# Editing a minibinder against a MoaD/ThiS family protein

The starting design was a helical minibinder of 75 residues, set against the strands and loops of its target, a MoaD/ThiS family protein from Ignisphaera. All structures and binding effects described here were predicted by computation, and none was measured.

Target sequence: MPKILLMGSLRNIFGCAEISLDETKEMSFTELIRKLCAKDKRFEQIFEPNGAPRPGYLVLVDQVDVRIFDDMSKILVKSESVITIIPVVHGG

Starting binder: SEPEAILRILIRANAGFVPFMKKALESGEAREALLEGIEIVKEKGSPKDYRRVERYLSTDEAIDSFIAFLRDALQ

A model of the two together, with the target as the first chain:
């Protein structure tokens, strides 16, 4: 099952450091984020509707910054993938 | 923000940077770990990326401030 690691202040906001996702099939990052926000509205603070991280958040899929991709819908999230969310004080 | 941009450069040069730095922050070795990350940017990153990191992290005060930023972000 893919998991979300929450760093920094997000640990206090969510009350945990890690969320395991109940997904058995591979899917794109944007699809996964859309499903996540539908199930847990707190993620709308982190992600825009299209799945892009909002300013102030750095998001990695398996340690790779999602922003280096031209099209986040092509990022594949596997059952063993780890999504890391890092709050930065001022988004660039 | 500039600290965020520097962090993105460090991660881009070394995909293992975040877990490496998190461990170093816990063990009190943050400065050594950061200097190693900068060296990896010099070795593997673009010249433009290295110049940006070097300029931002040019003094002990800047390095200490950035380590404080990392401690807050990566805890």
């Amino acid at each position: 099952m893919p998991k979300i690691l929450l760093m920094g202040s997000l640990r206090n906001i969510f009350g945990c450091a890690e969320i395991s996702l109940d997904e058995t099939k591979e899917m794109s990052f944007t699809e996964l984020i859309r499903k996540l926000c539908a199930k847990d509205k707190r993620f709308e603070q982190i992600f825009e509707p299209n799945g892009a991280p909002r300013p102030g958040y750095l998001v990695l899929v398996d340690q790779v910054d999602v922003r280096i991709f031209d099209d986040m819908s092509k990022i594949l999230v596997k059952s063993e993938s780890v999504i890391t969310i890092i709050p930065v004080v001022h988004g660039g | 923000s500039e600290p965020e941009a520097i962090l993105r450069i460090l991660i881009r040069a070394n995909a293992g940077f975040v877990p490496f730095m998190k461990k170093a922050l816990e063990s009190g070795e943050a400065r050594e770990a950061l200097l190693e990350g900068i060296e990896i940017v010099k070795e593997k990153g673009s010249p433009k990326d290295y110049r940006r990191v070097e300029r931002y992290l040019s003094t002990d005060e800047a390095i200490d401030s950035f380590i404080a930023f990392l401690r807050d972000a990566l805890q």

The binder's first helix laid Leu7, Arg8 and Ile11 against target Leu58, with Arg8 also forming a salt bridge to target Asp65. From helix 2, Val18 reached target Met7, Leu60 and Ile86. Helix 5 brought Phe69 to target Val88, Ala73 to target Gly8, and Leu74 to target Met7 and Ile86.

Each variant was made from the best design so far and compared with it.

## Leu7→Phe + Val18→Ile

Binder Leu7 rested on target Leu58, and Val18 on target Met7, Leu60 and Ile86. Enlarging both gave a far poorer predicted binder. Phe7 added target Ile86 and Val88 to its contacts, but Ile18 only grazed its neighbours, and binder Ile11 and Pro19 lost their packing. The added bulk may have propped the surfaces apart.

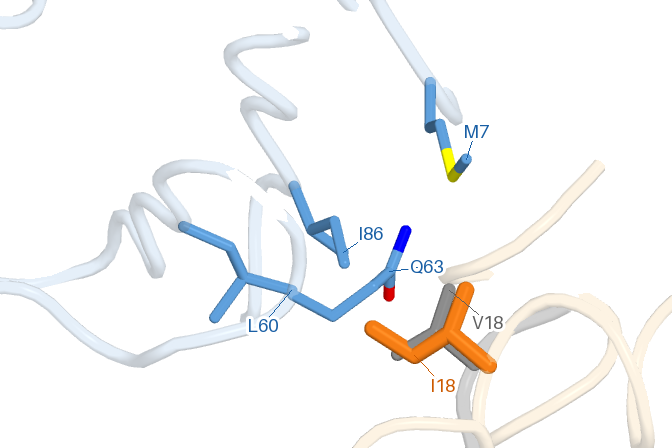
Val18→Ile, with the old side chain in gray, the new one in orange, and target Met7, Leu60, Gln63 and Ile86 in blue. Dashes in these pictures mark polar contacts in a single prediction; the description keeps to bonds found in a majority of the models.

## Leu74→Ile

Near the end of helix 5, binder Leu74 lay against target Met7 and Ile86. With isoleucine there, the design was expected to be a much weaker binder. It could not be placed reliably on the target. Since the two side chains are isomers, the position of the branch probably mattered.

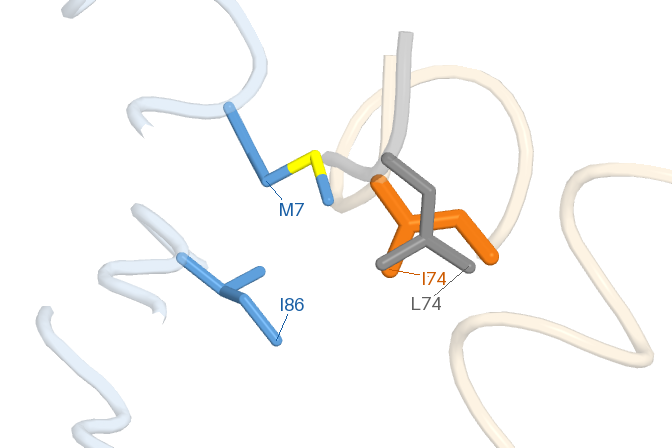
Leu74→Ile beside target Met7 and Ile86.

## Ala33→Gly + Leu74→Phe

Binder Ala33, in helix 3, had no consistent contact with the target, whereas Leu74 touched target Met7 and Ile86. The variant was about level by the score and was not kept. Gly33 stayed out of the interface, and Phe74 held on to Ile86 alone. A flat hydrophobic ring seemed an adequate substitute for leucine.

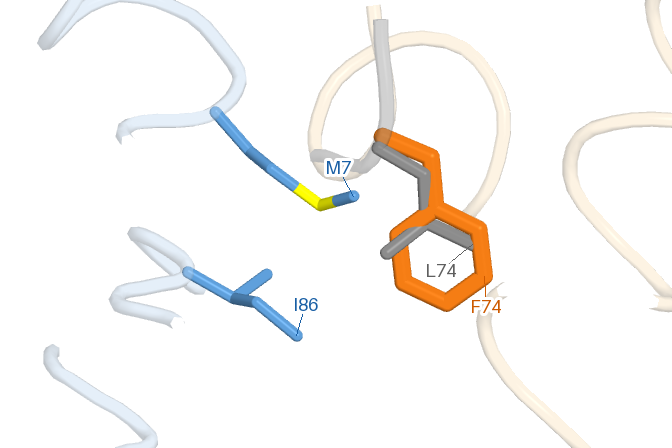
Leu74→Phe with target Met7 and Ile86.

## Val18→His

Binder Val18 occupied the hydrophobic patch formed by target Met7, Leu60 and Ile86. Histidine made the design far inferior by the score. No dependable arrangement emerged, but a likely cause was the cost of burying a polar ring among side chains that offer it little hydrogen bonding.

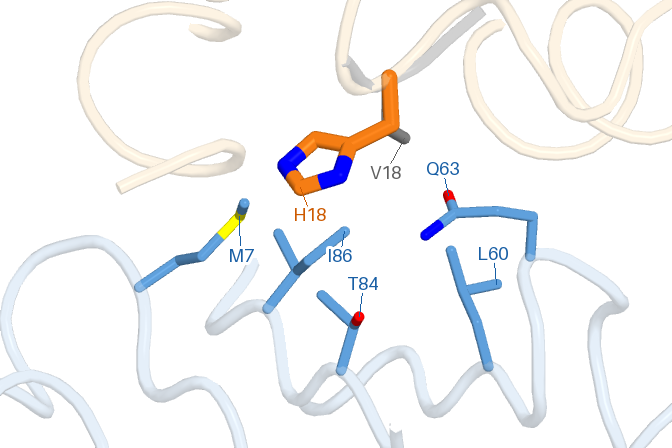
Val18→His, overlaid on the earlier design's pose, with target Met7, Leu60 and Ile86.

## Arg8→Ile + Leu74→Tyr

Binder Arg8 paired with target Asp65 and leaned on target Leu58 and Arg67, while Leu74 met target Met7 and Ile86. Replacing both produced a much poorer predicted binder, whose position was uncertain. Isoleucine cannot form a salt bridge, and tyrosine brings a hydroxyl to a nonpolar site, so either could have contributed.

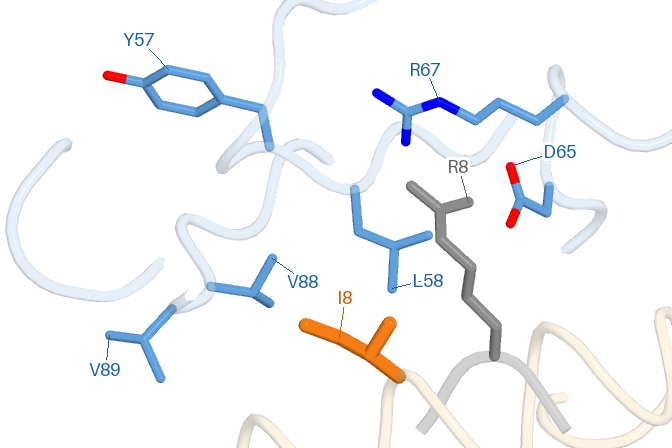
Arg8→Ile near target Leu58, Asp65 and Arg67.

## Ile11→Ala + Phe69→Trp

Binder Ile11 covered target Leu58 and Leu60, and Phe69 touched target Val88. This variant was expected to be a far weaker binder. Its geometry was unresolved: alanine may have left a hollow, tryptophan may have crowded its surroundings, or both.

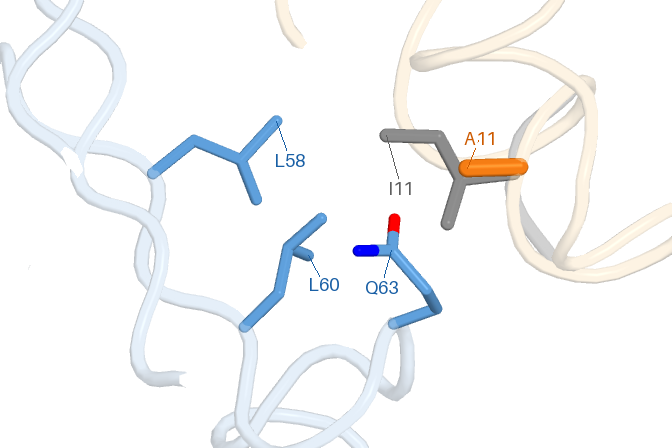
Ile11→Ala, superimposed on the earlier design's pose, with target Leu58, Leu60 and Gln63.

## Pro19→Ala

In helix 2, binder Pro19 sat against Gln63 in a target loop. Alanine left predicted binding essentially unchanged, and the starting design remained the best so far. Ala19 made no lasting target contact, which suggested that the contact with Gln63 contributed little.

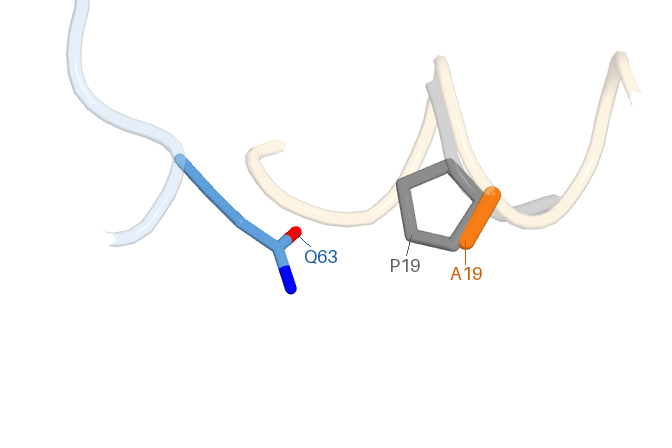
Pro19→Ala next to target Gln63.

## Ser1→Asn + Glu4→Tyr

Both binder residues engaged the target's tail. Ser1 hydrogen-bonded to the backbone of target His90 and Gly91, while Glu4 touched target Val88 and Gly91 and hydrogen-bonded to the backbone of Gly92. By the score, the variant was far inferior. With no trustworthy pose, the contacts could not show which edit was responsible.

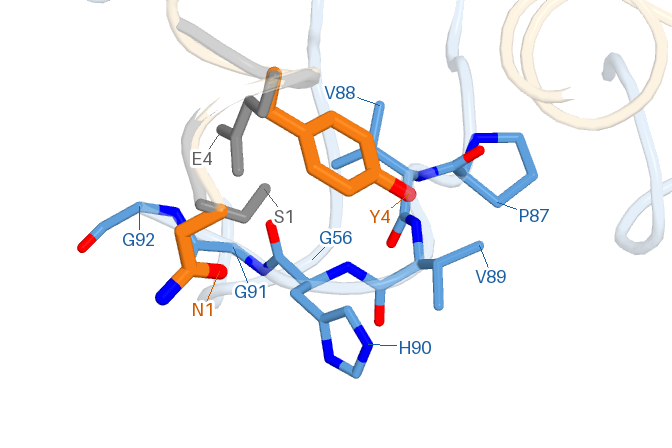
Ser1→Asn + Glu4→Tyr, overlaid on the earlier design's pose, with target Val88, His90, Gly91 and Gly92.

## Val18→Leu

This edit lengthened the binder side chain facing target Met7, Leu60 and Ile86. The result was a poorer predicted binder. Leu18 retained only Ile86, while binder Ile11 lost target Leu58 and Pro19 lost target Gln63. Leucine branches farther from the backbone than valine, and that shape may have nudged nearby contacts out of place.

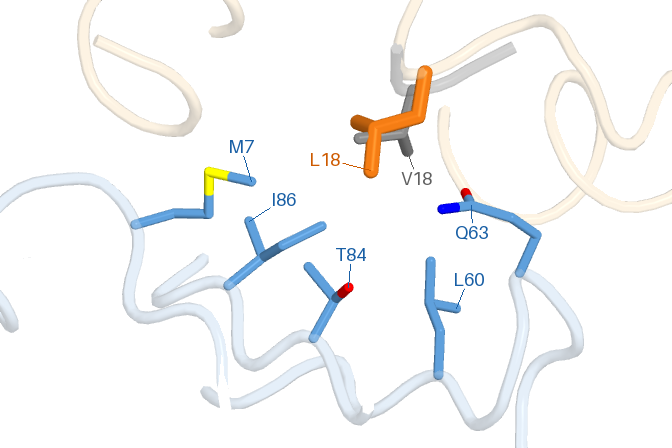
Val18→Leu among target Met7, Leu60, Gln63 and Ile86.

## Ile11→Met

Binder Ile11 spanned Leu58 and Leu60 on a target strand. The methionine variant was expected to be a much weaker binder, and its placement was doubtful. Perhaps a flexible, unbranched chain could not reproduce the compact fit of isoleucine.

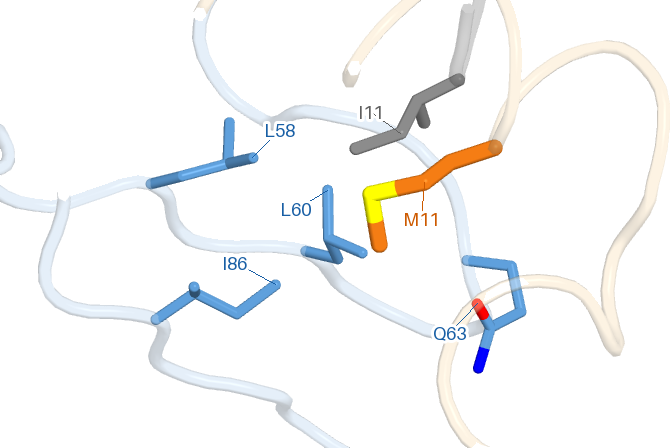
Ile11→Met with target Leu58, Leu60, Gln63 and Ile86.

## Arg8→Asn + Leu74→Ser

Binder Arg8 supplied the salt bridge to target Asp65, and Leu74 the packing against target Met7 and Ile86. Two shorter, neutral polar residues made a far poorer predicted binder. The complex was ill defined, plausibly because a charge pair and a hydrophobic anchor were removed together.

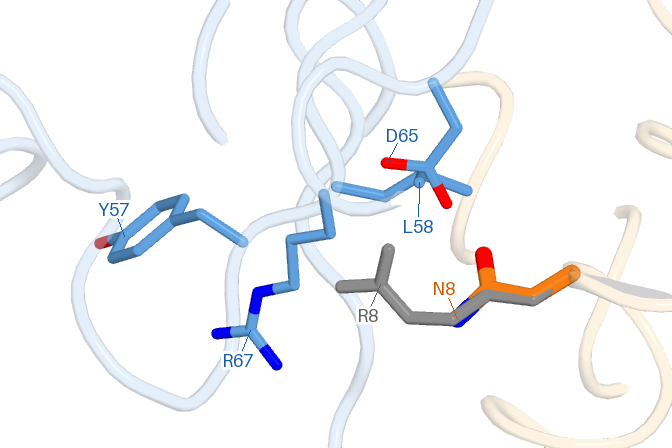
Arg8→Asn, placed on the earlier design's pose, with target Leu58, Asp65 and Arg67.

## Ala73→Leu

Binder Ala73 shared a backbone hydrogen bond with target Gly8. Leucine here was greatly inferior by the score and yielded no reliable pose. Such a bond needs the two main chains to approach closely, which a larger side chain may have prevented.

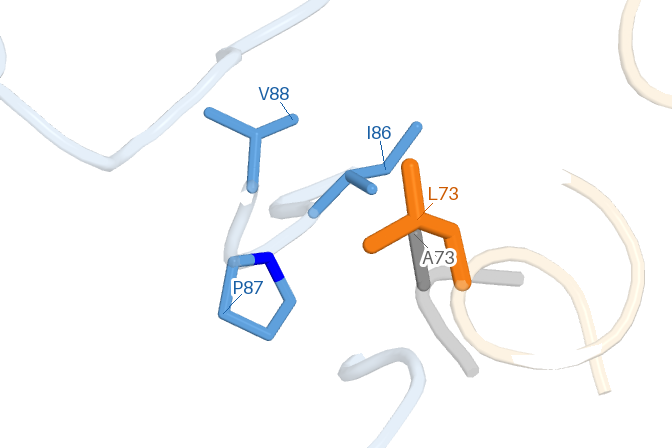
Ala73→Leu near target Ile86, Pro87 and Val88.

## Glu4→Val + Val18→Ile

Binder Glu4 contacted target Val88, Gly91 and the backbone of Gly92, while Val18 met target Met7, Leu60 and Ile86. The variant was expected to be a stronger binder and became the best design so far, carrying both edits forward. Val4 rested on Val88 without the former hydrogen bond, and Ile18 on Ile86. Nonpolar packing may have improved, though this variant alone could not separate the edits.

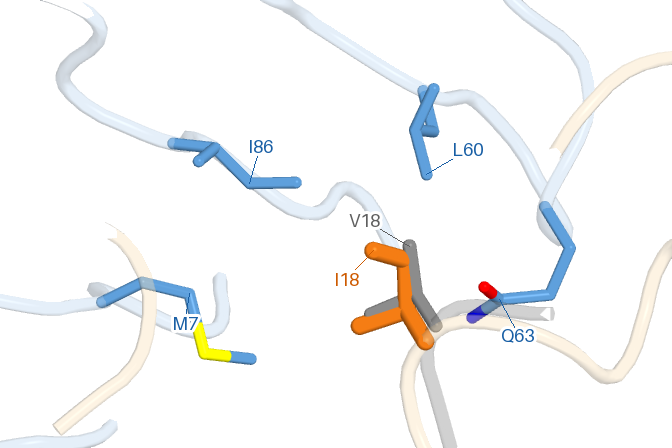
Val18→Ile facing target Met7, Leu60, Gln63 and Ile86.

## Ile18→Val

Binder Ile18, which touched target Ile86, reverted to valine while Val4 stayed. The two designs were comparable by the score, so Ile18 was retained. Val18 contacted target Leu60 and Ile86. This pointed to Glu4→Val as the source of the preceding gain, perhaps because valine could sit against target Val88 without stripping water from a charge.

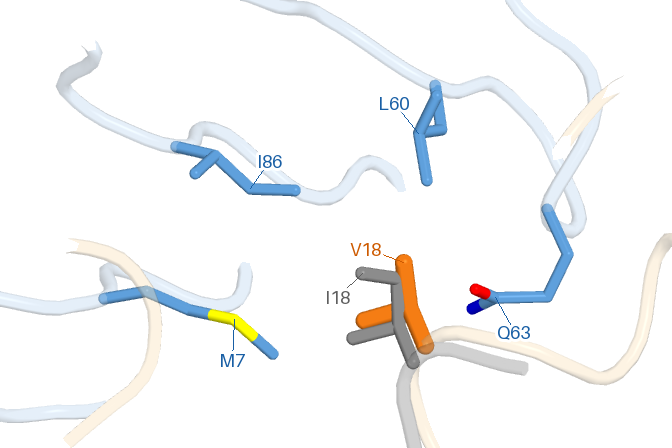
Ile18→Val beside target Met7, Leu60, Gln63 and Ile86.

## Arg8→Glu

Binder Arg8 lay across target Leu58, close to both the negative Asp65 and the positive Arg67 of the target. Reversing its charge gave a much poorer predicted binder with no settled orientation. Trading the salt bridge for repulsion from Asp65 probably outweighed any attraction to Arg67.

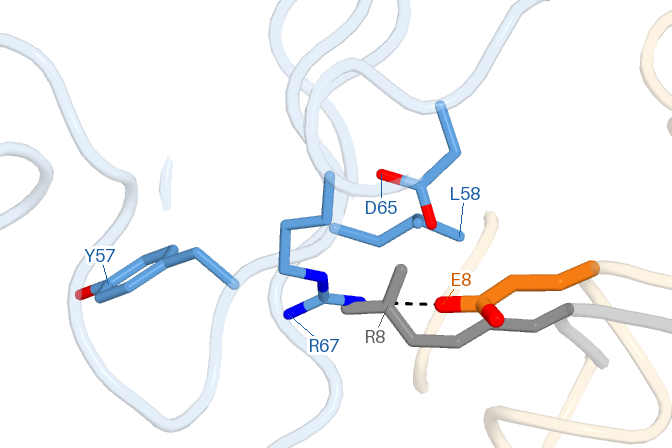
Arg8→Glu with target Tyr57, Leu58, Asp65 and Arg67.

## Leu7→Met + Ala73→Leu

Binder Leu7 touched target Leu58, and Ala73 bonded through its backbone to target Gly8. The pair of edits proved far inferior by the score, and the new contacts were uncertain. Ala73→Leu had already been damaging alone and could account for the drop, leaving the effect of the methionine unknown.

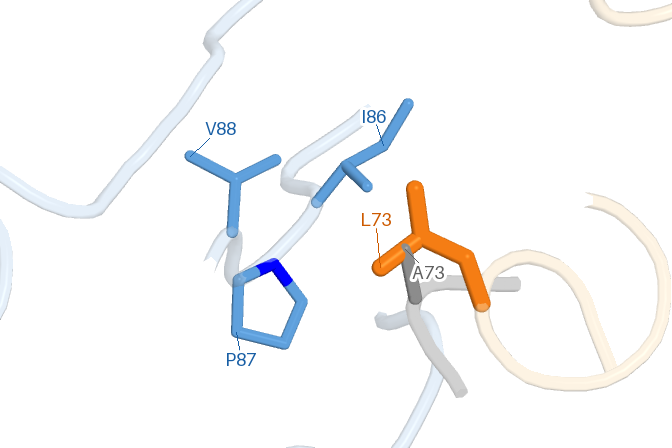
Ala73→Leu alongside target Ile86, Pro87 and Val88.

## Lys22→Ile

In helix 2, binder Lys22 leaned on target Met7, with its positive charge near target Arg11. Isoleucine gave a better predicted binder, which became the best design so far. Ile22 only brushed Met7, but binder Leu74 regained its packing there. Relief of charge repulsion seemed a likelier explanation than any grip made by the isoleucine itself.

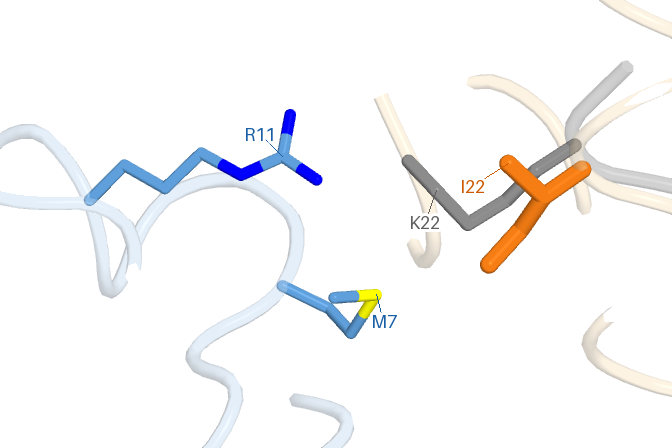
Lys22→Ile near target Met7 and Arg11.

## Val4→Lys + Ala73→Arg

Binder Val4 sat against target Val88 and Gly92, and Ala73 held the backbone bond to target Gly8. This variant was expected to be a far weaker binder and could not be positioned with confidence. Both edits put long, charged side chains where small nonpolar ones had fitted, so either might have disrupted the interface.

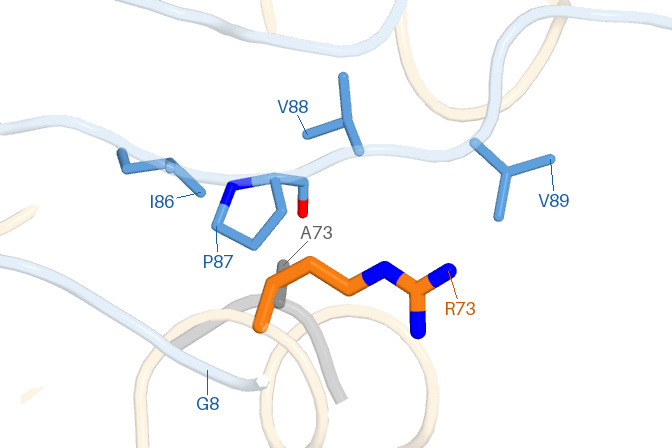
Ala73→Arg with target Gly8, Ile86, Pro87 and Val88.

## Leu7→Pro

Binder Leu7 reached target Leu58 from within helix 1. Proline made a much poorer predicted binder, with no credible pose. Lacking the backbone NH needed for helical hydrogen bonding, it probably distorted the helix as well as removing the leucine's packing.

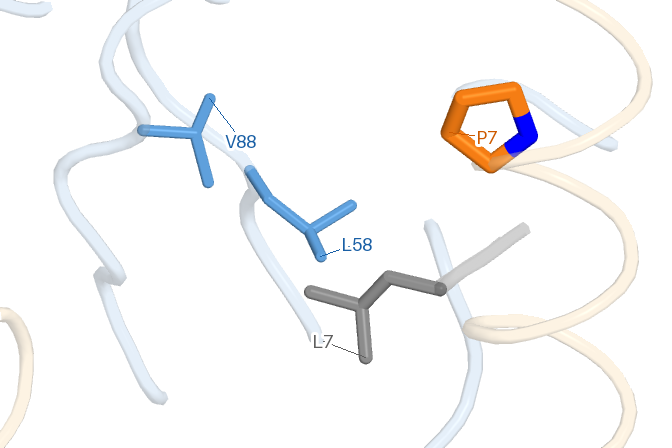
Leu7→Pro, overlaid on the earlier design's pose, with target Leu58 and Val88.

## The final design

The best design overall combined Glu4→Val + Val18→Ile + Lys22→Ile. It was a far better predicted binder than the start, and its interface was modelled with confidence.

Final binder: SEPVAILRILIRANAGFIPFMIKALESGEAREALLEGIEIVKEKGSPKDYRRVERYLSTDEAIDSFIAFLRDALQ

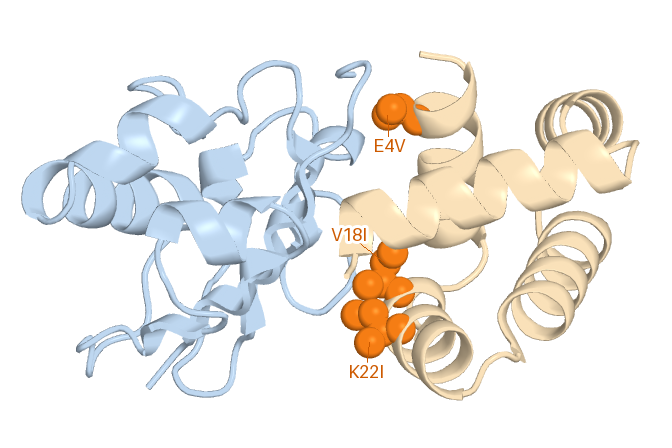
The whole final complex, with the target in pale blue, the binder in pale orange, and the side chains that differ from the start as orange spheres.

## What this target wants from a binder

The predictions favored closely fitted hydrophobic side chains over target Met7, Leu58, Leu60, Ile86 and Val88. In the final binder, Leu7 covered Leu58, Ile11 covered Leu60, and Val4 and Phe69 shared Val88. Binder position 18 did best with valine or isoleucine, both branched next to the backbone. Position 74 suited leucine, which packed against target Met7 and Ile86 and made a backbone hydrogen bond to target Arg11, although phenylalanine appeared tolerable.

Around that core, the predictions favored arginine at binder position 8 to pair with target Asp65, a small alanine at 73 where the backbone met target Gly8, and uncharged isoleucine over lysine at 22, near target Arg11. Binder Pro19 could give way to alanine with little effect.

They disfavored a negative charge at binder position 8, a polar ring at 18, bulk at 73 and proline at 7. Even leucine at 18, methionine at 11 and isoleucine at 74 lowered predicted binding, suggesting that a hydrophobic side chain also had to match the shape of its site.